# A nanobody mutation series against a DUF309 protein

The target is a DUF309 domain-containing protein from Gammaproteobacteria.

Target sequence: MSLLLWDELAALWQSGDFRGVHDWVNERWSRTVQESPDGDADPFARFLQGLAFAALAFHFAEEQNGESAAIFVEDGLEVLSRLPPSYAGIEITPIVDALAELRERLPVTGLGLPIPPVVAGVRALRFSHGSM

Starting nanobody, numbered sequentially along the chain: EVQLVESGGGLVQPGGSLTLSCAASGSTSGLQKMAWYRQAPGKKRELVAGIFKFGLASYMDSVKGRFTISRDNAKNSVYLQMNSLRAEDTAVYYCTARVIDPTTIESFQYWGQGTLVTVSS

Predicted starting complex, target first:
Amino acid sequence: MSLLLWDELAALWQSGDFRGVHDWVNERWSRTVQESPDGDADPFARFLQGLAFAALAFHFAEEQNGESAAIFVEDGLEVLSRLPPSYAGIEITPIVDALAELRERLPVTGLGLPIPPVVAGVRALRFSHGSM
Amino acid sequence: EVQLVESGGGLVQPGGSLTLSCAASGSTSGLQKMAWYRQAPGKKRELVAGIFKFGLASYMDSVKGRFTISRDNAKNSVYLQMNSLRAEDTAVYYCTARVIDPTTIESFQYWGQGTLVTVSS
């Protein structure tokens, strides 16, 4: 498998365009569901849903919308935490760790404090090697 | 707008069982997740169980192994099978549905009216 399939996603992710990540992933989700005999139960479609939720969590966190961010943090963790550390050529653990960290920081909005920015390490989407 | 109608609540003895049902109607395109929350008098509302449209389910720790959430996508309905009921399960149970607007990507959460479950000897 070629990591070139992920080049556009990686660029959006690195630039912090998490709304763009969500839209990109949702387009691929729709095609996966349409073409799969399992429909929306397809494992790759579920993985794409998890990425979309993570993107929405980061998007709303950067907009200082803690209520929406919290919703999608929980959805993203629920889906992505069930995956192995690497899936479909993407390292999942850094994304899960970033969501968990964001979850811990979201209560600051109830104290009137700003949500910290998404860290640079999360913006560099990581890929696993050794895929054939 | 989404409307949610719960049913199946009632009075049951400890160790008994109930099945809650919830049907969603209205603008259900974009529906992503349905869930059951509960609230006992004087307590915070808590998430009991949730299920995504694609079938992935989750549960709060105290109900794992006793409660099962399931979903019928054709009917836009969700069910909560509650077994081995305990006094601490007494609460008003609320069905919820979350819809993502495909244009704004905002999440909207809709709530049913609630159905009372009482576990008492």
């Amino acid at each position: 498998m070629s990591l070139l399939l992920w080049d556009e996603l990686a660029a959006l992710w690195q630039s912090g365009d998490f709304r763009g990540v969500h839209d990109w992933v949702n387009e691929r989700w729709s095609r996966t569901v349409q073409e799969s005999p399992d429909g929306d139960a397809d494992p790759f479609a579920r993985f794409l849903q998890g990425l979309a939720f993570a993107a929405l969590a980061f998007h709303f966190a950067e907009e200082q919308n803690g209520e929406s961010a919290a919703i999608f943090v929980e959805d993203g963790l629920e889906v992505l935490s069930r995956l192995p550390p690497s899936y479909a050529g993407i390292e999942i653990t850094p994304i899960v760790d970033a969501l968990a960290e964001l979850r811990e920081r979201l209560p600051v909005t109830g104290l009137g404090l700003p949500i910290p920015p998404v860290v640079a390490g999360v913006r560099a989407l990581r890929f696993s090697h050794g895929s054939m | 707008e989404v409307q949610l109608v719960e049913s199946g609540g009632g009075l049951v003895q400890p160790g008994g069982s109930l099945t809650l049902s919830c049907a969603a109607s209205g603008s259900t395109s974009g529906l992503q997740k349905m869930a059951w929350y509960r609230q006992a008098p004087g307590k915070k509302r808590e998430l009991v169980a949730g299920i995504f449209k694609f079938g992935l389910a989750s549960y709060m720790d105290s109900v794992k192994g006793r409660f099962t959430i399931s979903r019928d996508n054709a009917k836009n309905s969700v069910y909560l099978q509650m077994n081995s009921l305990r006094a601490e399960d007494t609460a008003v149970y609320y069905c919820t549905a979350r819809v993502i607007d495909p244009t704004t990507i905002e999440s909207f959460q809709y709530w049913g009216q609630g159905t009372l479950v009482t576990v008492s000897s």

All structures and mutational effects described here come from calculation, not from experiment.

Step 1. Ile105Phe changes a CDR3 residue of the starting nanobody, our first reference, where the isoleucine lies against target Arg19, Leu56 and Phe60. Predicted affinity decreases. The variant cannot be placed reliably, so its contacts are unknown, but a rigid ring may be too bulky for this largely hydrophobic patch.

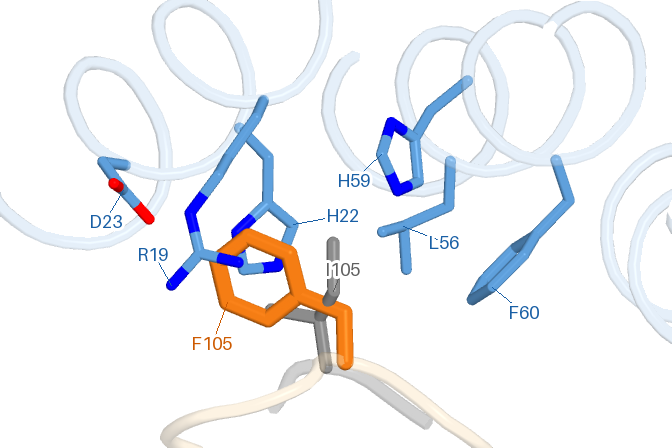
Ile105Phe, with the old side chain in gray, the new one in orange, and target residues including Arg19, Leu56 and Phe60 in blue. In every panel, a dashed line is a polar contact in that particular model; a bond that most other predictions lack is treated as absent in the text.

Step 2. Ile105Asn replaces the same isoleucine, offering a polar amide to target Arg19, Leu56 and Phe60. This is disfavored by the calculation, and Ile105 stays. Again there is no dependable model of the complex. Asparagine would probably give up water here without finding good hydrogen-bond partners among the nonpolar side chains.

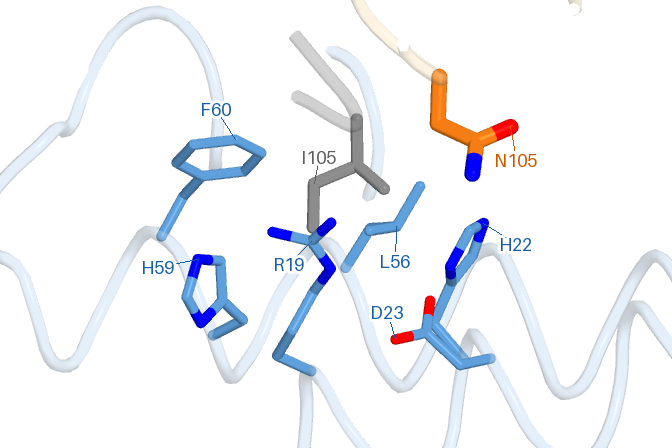
Ile105Asn laid onto the reference pose, near target Arg19, Leu56 and Phe60.

Step 3. Phe52Met + Arg98Tyr alters two loops. In CDR2, Phe52 rests on target Phe53, Asp75, Glu78 and Val79; in CDR3, Arg98 touches target Ile71 and forms a salt bridge with Asp75. The pair comes out behind in the prediction and is dropped. Its binding geometry is uncertain, and losing the flat ring, the positive charge or both could be responsible.

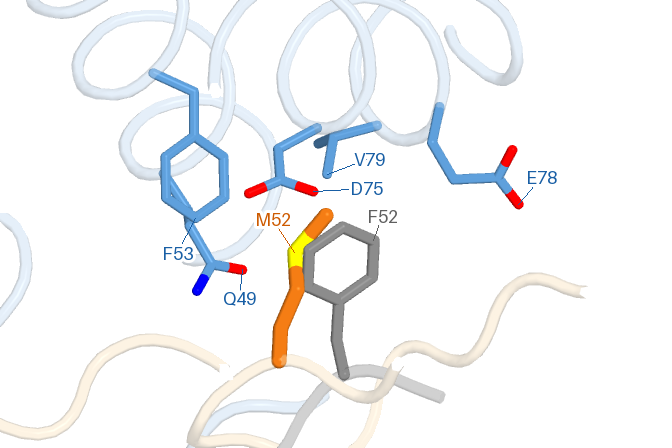
Phe52Met among target Gln49, Phe53, Asp75, Glu78 and Val79.

Step 4. Gly55Trp + Ile100Val enlarges a CDR2 glycine that grazes target Arg46 and shortens a CDR3 residue that sits on target Phe72. The variant underperforms in silico and is set aside. No trustworthy pose emerges. Tryptophan is the more drastic substitution and might crowd the target or strain the loop, though this step cannot separate the two mutations.

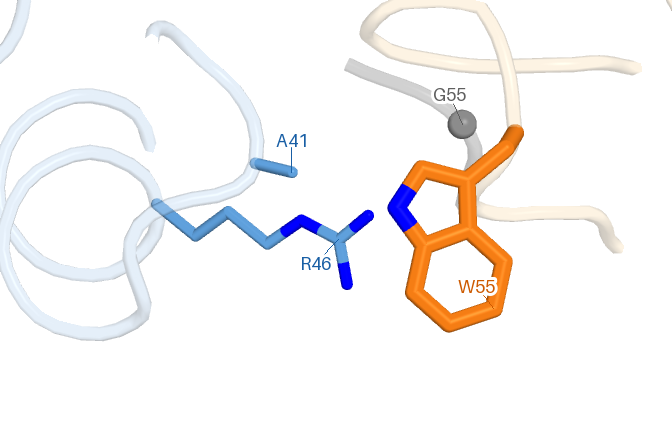
Gly55Trp superimposed on the reference pose, beside target Ala41 and Arg46.

Step 5. Thr104Asp + Ser107Ile changes two CDR3 residues: Thr104 has no lasting target contact, and Ser107 touches target Phe72. Predicted affinity is essentially unchanged, so the reference stands. Asp104 finds no steady partner either, while Ile107 reaches target Phe60 and Ser68 as well as Phe72, and binder Gln32 now meets target Phe53. The extra contacts bring no evident net benefit.

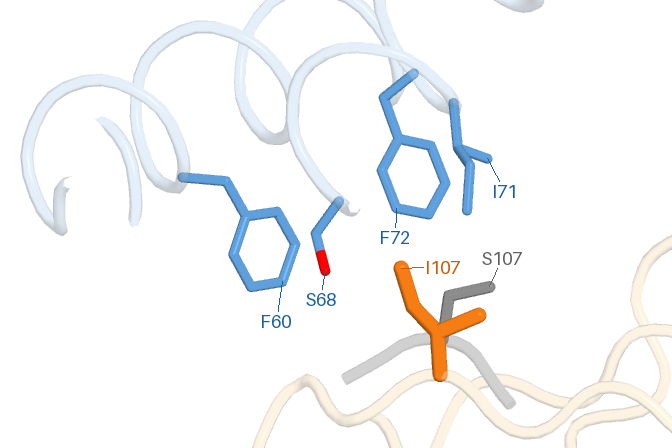
Ser107Ile with target Phe60, Ser68, Ile71 and Phe72.

Step 6. Thr104Val swaps a hydroxyl for a methyl on the binder threonine that lacks a steady partner. The calculation disfavors it, and Thr104 is retained. The complex is not modelled with confidence, and the threonine's contacts offer no explanation for the result.

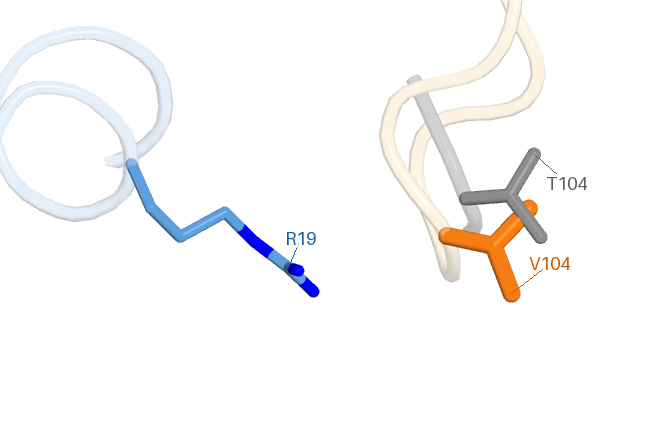
Thr104Val near target Arg19.

Step 7. Gln32Tyr puts an aromatic ring in CDR1, where the glutamine hydrogen-bonds to target Gln49. Predicted affinity increases greatly, and this variant becomes the reference. Tyr32 gives up that bond, lies against target Phe53 and hydrogen-bonds to target Asp75. The likely advantage is that a broad ring covers the nonpolar surface of Phe53 better than a flexible amide can.

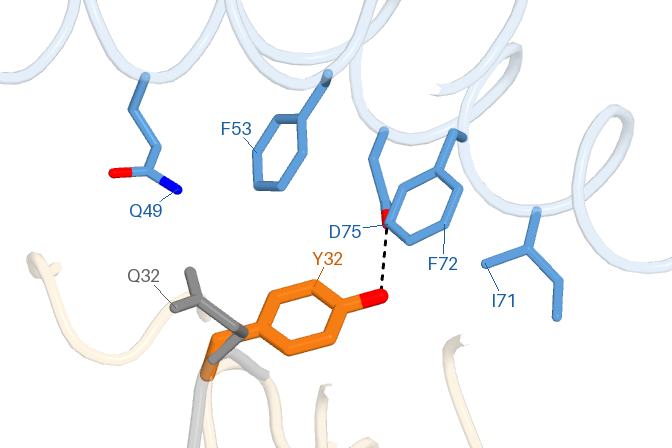
Gln32Tyr with target Gln49, Phe53 and Asp75 among its neighbors.

Step 8. Ile100Glu + Ser107Asp introduces two carboxylates in CDR3, where, in the new reference, Ile100 contacts target Phe72 and Ser107 contacts target Ile71 and Phe72. The variant comes out far behind in the prediction and is discarded. It has no reliable placement. Burying charge against these hydrophobic residues is probably costly, and nearby target Glu74 and Asp75 may add repulsion, but neither mutation can be blamed alone.

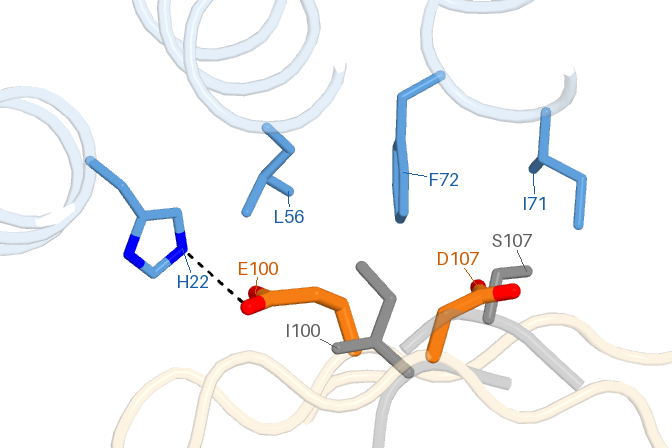
Ile100Glu + Ser107Asp beside target His22, Leu56, Ile71 and Phe72.

Step 9. Ile100Val + Ile105Leu trims the binder residue on target Phe72 and moves the branch point of the one on target Arg19, Leu56 and Phe60. The pair outperforms the reference in silico, and both mutations are carried forward. Val100 still touches Phe72, Leu105 adds target His22 to the isoleucine's partners, and binder Thr103 gains a backbone hydrogen bond to Arg19. Leucine plausibly fits this patch more closely, although the gain belongs to the pair. Since valine is acceptable here, tryptophan looks the likelier problem in step 4.

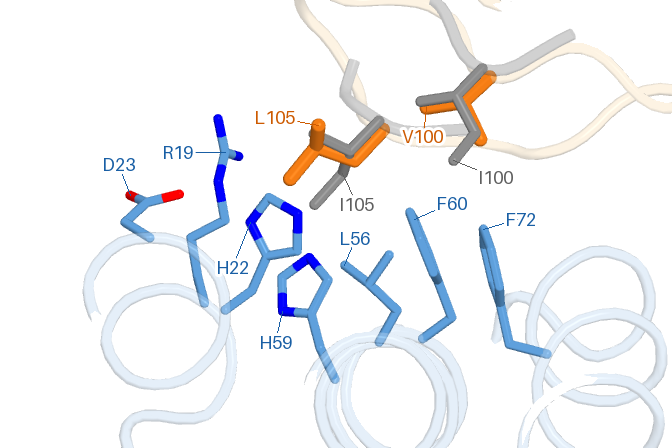
Ile100Val + Ile105Leu with target residues including Arg19, His22, Leu56, Phe60 and Phe72.

Step 10. Ser107Ala removes the hydroxyl from a binder residue that lies against target Ile71 and Phe72 and now has a backbone hydrogen bond to target Ser68. The mutation is favored by the calculation and joins the reference. Ala107 keeps the same partners. Elsewhere, binder Arg98 settles against target Asp75, while binder Phe54 loses target Phe53 and the bond from Thr103 disappears. A plain methyl probably suits these nonpolar neighbors because it spares the cost of desolvating a hydroxyl.

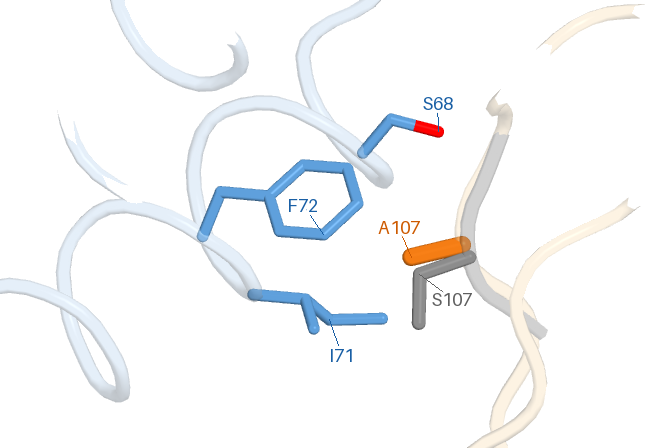
Ser107Ala next to target Ser68, Ile71 and Phe72.

Step 11. Arg98Tyr, this time alone, replaces a binder arginine that runs along target Ile71 and Asp75 and forms salt bridges with Glu74 and Asp75. Predicted affinity decreases sharply, so the arginine stays. The variant yields no convincing pose. A neutral tyrosine cannot make those salt bridges, which suggests that pairing with this acidic stretch of helix matters a great deal.

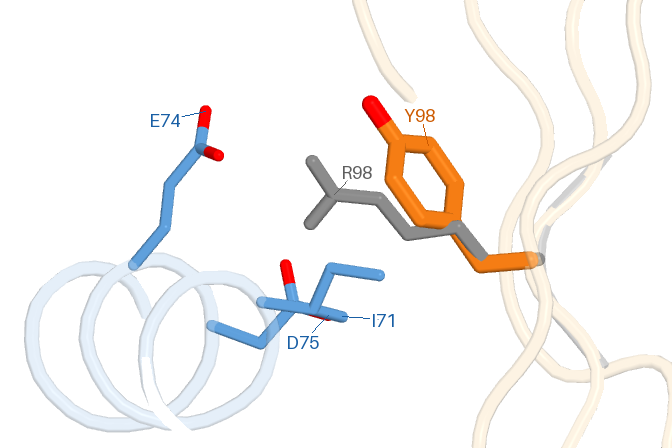
Arg98Tyr overlaid on the reference pose, with target Ile71, Glu74 and Asp75.

Step 12. Leu105Gly + Phe108Ile removes the binder side chain that covers target Arg19, His22, Leu56 and Phe60, and changes another CDR3 residue that only brushes target Ile71. The combination underperforms in silico and is not kept. Gly105 makes only glancing contact with target Leu56, Phe60 and Phe72, Ile108 has no steady partner, and binder Arg98 no longer lies closely against target Asp75. Uncovering the hydrophobic patch seems the likeliest cost.

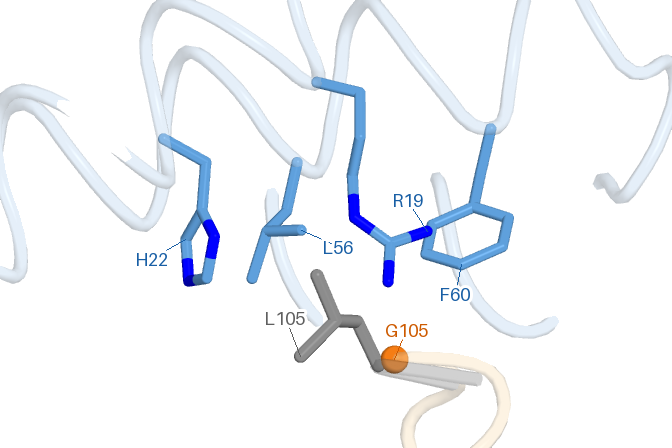
Leu105Gly facing target Arg19, His22, Leu56 and Phe60.

Step 13. Phe108Arg puts a charge in place of the binder ring that skims target Ile71. The prediction places it about level with the reference, which is retained. Arg108 makes no persistent target contact, and binder Arg98 loses its salt bridge to target Glu74 and its close fit against Asp75. Position 108 thus appears tolerant, and the Glu74 bridge may be dispensable while the Asp75 bridge remains.

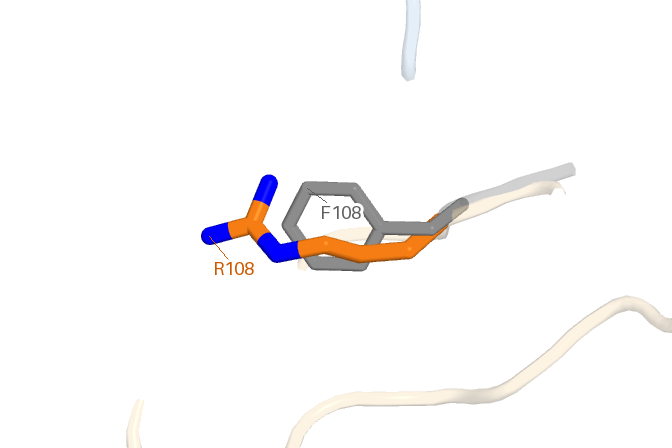
Phe108Arg, with no target residue close enough to be drawn.

Step 14. Ser58Thr + Leu105Gly adds a methyl to a CDR2 serine that hydrogen-bonds to target Glu78, and again takes the leucine off target Arg19, His22, Leu56 and Phe60. The variant comes out behind in the prediction, leaving the reference in place. Thr58 keeps the bond, leans on Glu78 and also hydrogen-bonds to target Arg82, but Gly105 scarcely reaches the target. Together with step 12, this points to the missing leucine as the probable cause.

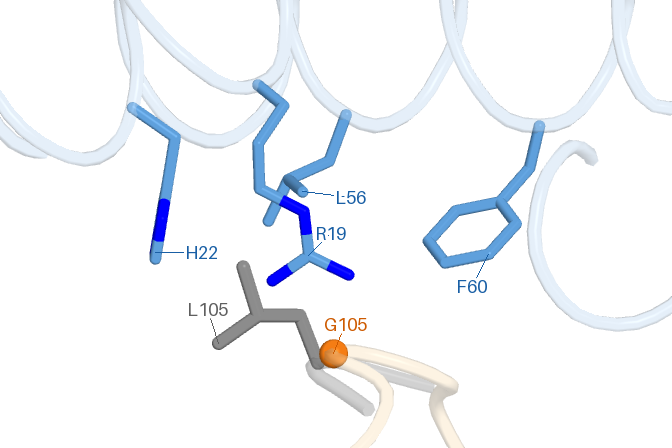
The Leu105Gly site, surrounded by target Arg19, His22, Leu56 and Phe60.

Step 15. Tyr32Arg + Phe54Tyr changes two binder aromatics. Tyr32 contacts target Phe53 and Asp75, hydrogen-bonding to the latter; Phe54, in CDR2, lies against target Asp40, Arg46 and Gln49, with a backbone hydrogen bond to Arg46. The calculation strongly disfavors the pair, and neither is adopted. Arg32 has no stable contact, and Tyr54 sits against target Trp29 and Asp40, without the Arg46 bond. Binder Leu56 loses target Arg82 and binder Arg98 loosens from the acidic stretch, although Thr103 regains its bond to target Arg19. The interface appears to shift broadly, and either mutation could drive that.

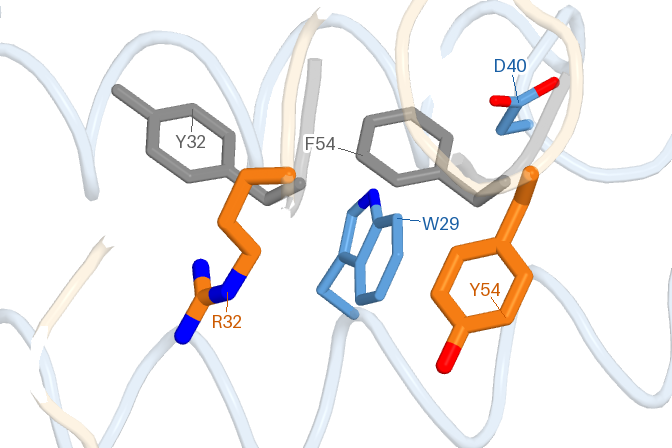
Tyr32Arg + Phe54Tyr, with the reference binder laid onto the new pose, near target Trp29 and Asp40.

Step 16. Phe52Lys substitutes a flexible, charged chain for the binder ring on target Phe53, Asp75, Glu78 and Val79. It underperforms by a wide margin in silico, so Phe52 remains. No secure model is available for inspection. Although two of those neighbors are acidic, the site seems to need a ring over Phe53 and Val79 more than another positive charge, a reading consistent with the methionine variant in step 3.

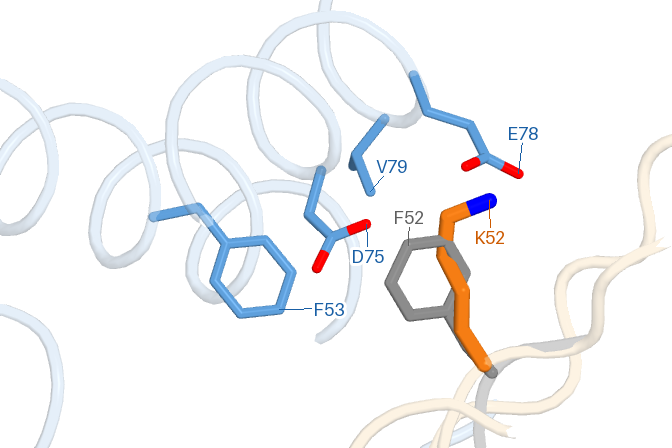
Phe52Lys placed on the reference pose, among target Phe53, Asp75, Glu78 and Val79.

Step 17. Tyr32Phe deletes the hydroxyl from the binder tyrosine that rests on target Phe53 and Asp75 and hydrogen-bonds to Asp75. Predicted affinity holds about steady, and the reference keeps its tyrosine. Phe32 retains only the Phe53 contact. This suggests that the ring supplies most of the gain in step 7, with little net contribution from the hydrogen bond.

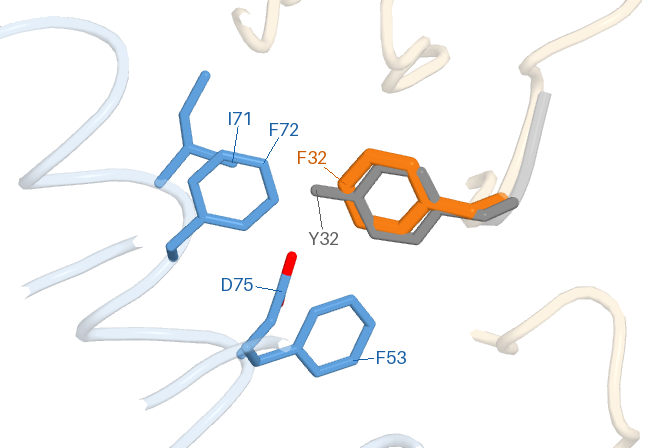
Tyr32Phe alongside target Phe53, Ile71, Phe72 and Asp75.

The best design of the series is the reference from step 10, carrying Gln32Tyr + Ile100Val + Ile105Leu + Ser107Ala. It comes out far ahead of the starting nanobody in the prediction, and its interface is modelled with confidence.

Final sequence: EVQLVESGGGLVQPGGSLTLSCAASGSTSGLYKMAWYRQAPGKKRELVAGIFKFGLASYMDSVKGRFTISRDNAKNSVYLQMNSLRAEDTAVYYCTARVVDPTTLEAFQYWGQGTLVTVSS

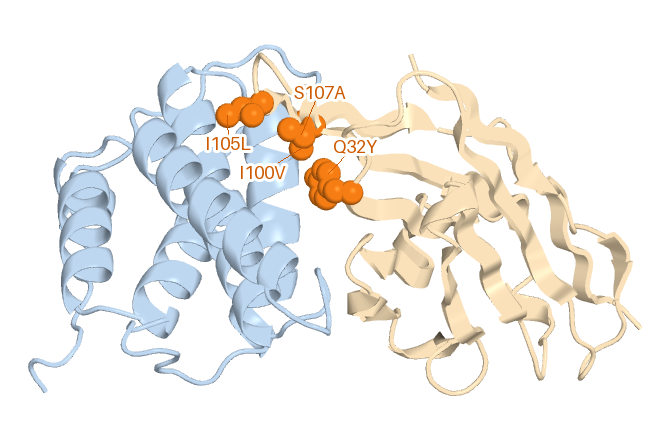
The whole final complex, with the target in pale blue, the binder in pale orange and the side chains that differ from the start as orange spheres.

Against this target, the predictions favor aromatic rings at binder positions 32 and 52, both meeting target Phe53; tyrosine and phenylalanine serve about equally at 32. They also favor arginine at binder position 98, paired with target Asp75. In the final model, binder Lys33 adds salt bridges to target Asp75 and Glu78, and CDR2 extends the interface through Phe54 on target Arg46, Leu56 and Ala57 on target Arg82, and Ser58 on target Glu78.

Over target Leu56, Phe60, Ile71 and Phe72, the calculations prefer modest aliphatic side chains from CDR3: valine at 100 together with leucine at 105, and alanine at 107. Binder Glu106 also touches Phe60 and hydrogen-bonds to target Asn65, whereas position 108 seems to contribute little. The changes to avoid, as predicted, are lysine at 52, tyrosine at 98, paired acids at 100 and 107, arginine at 32 combined with tyrosine at 54, valine at 104, probably tryptophan at 55, and an aromatic, polar or missing side chain at 105.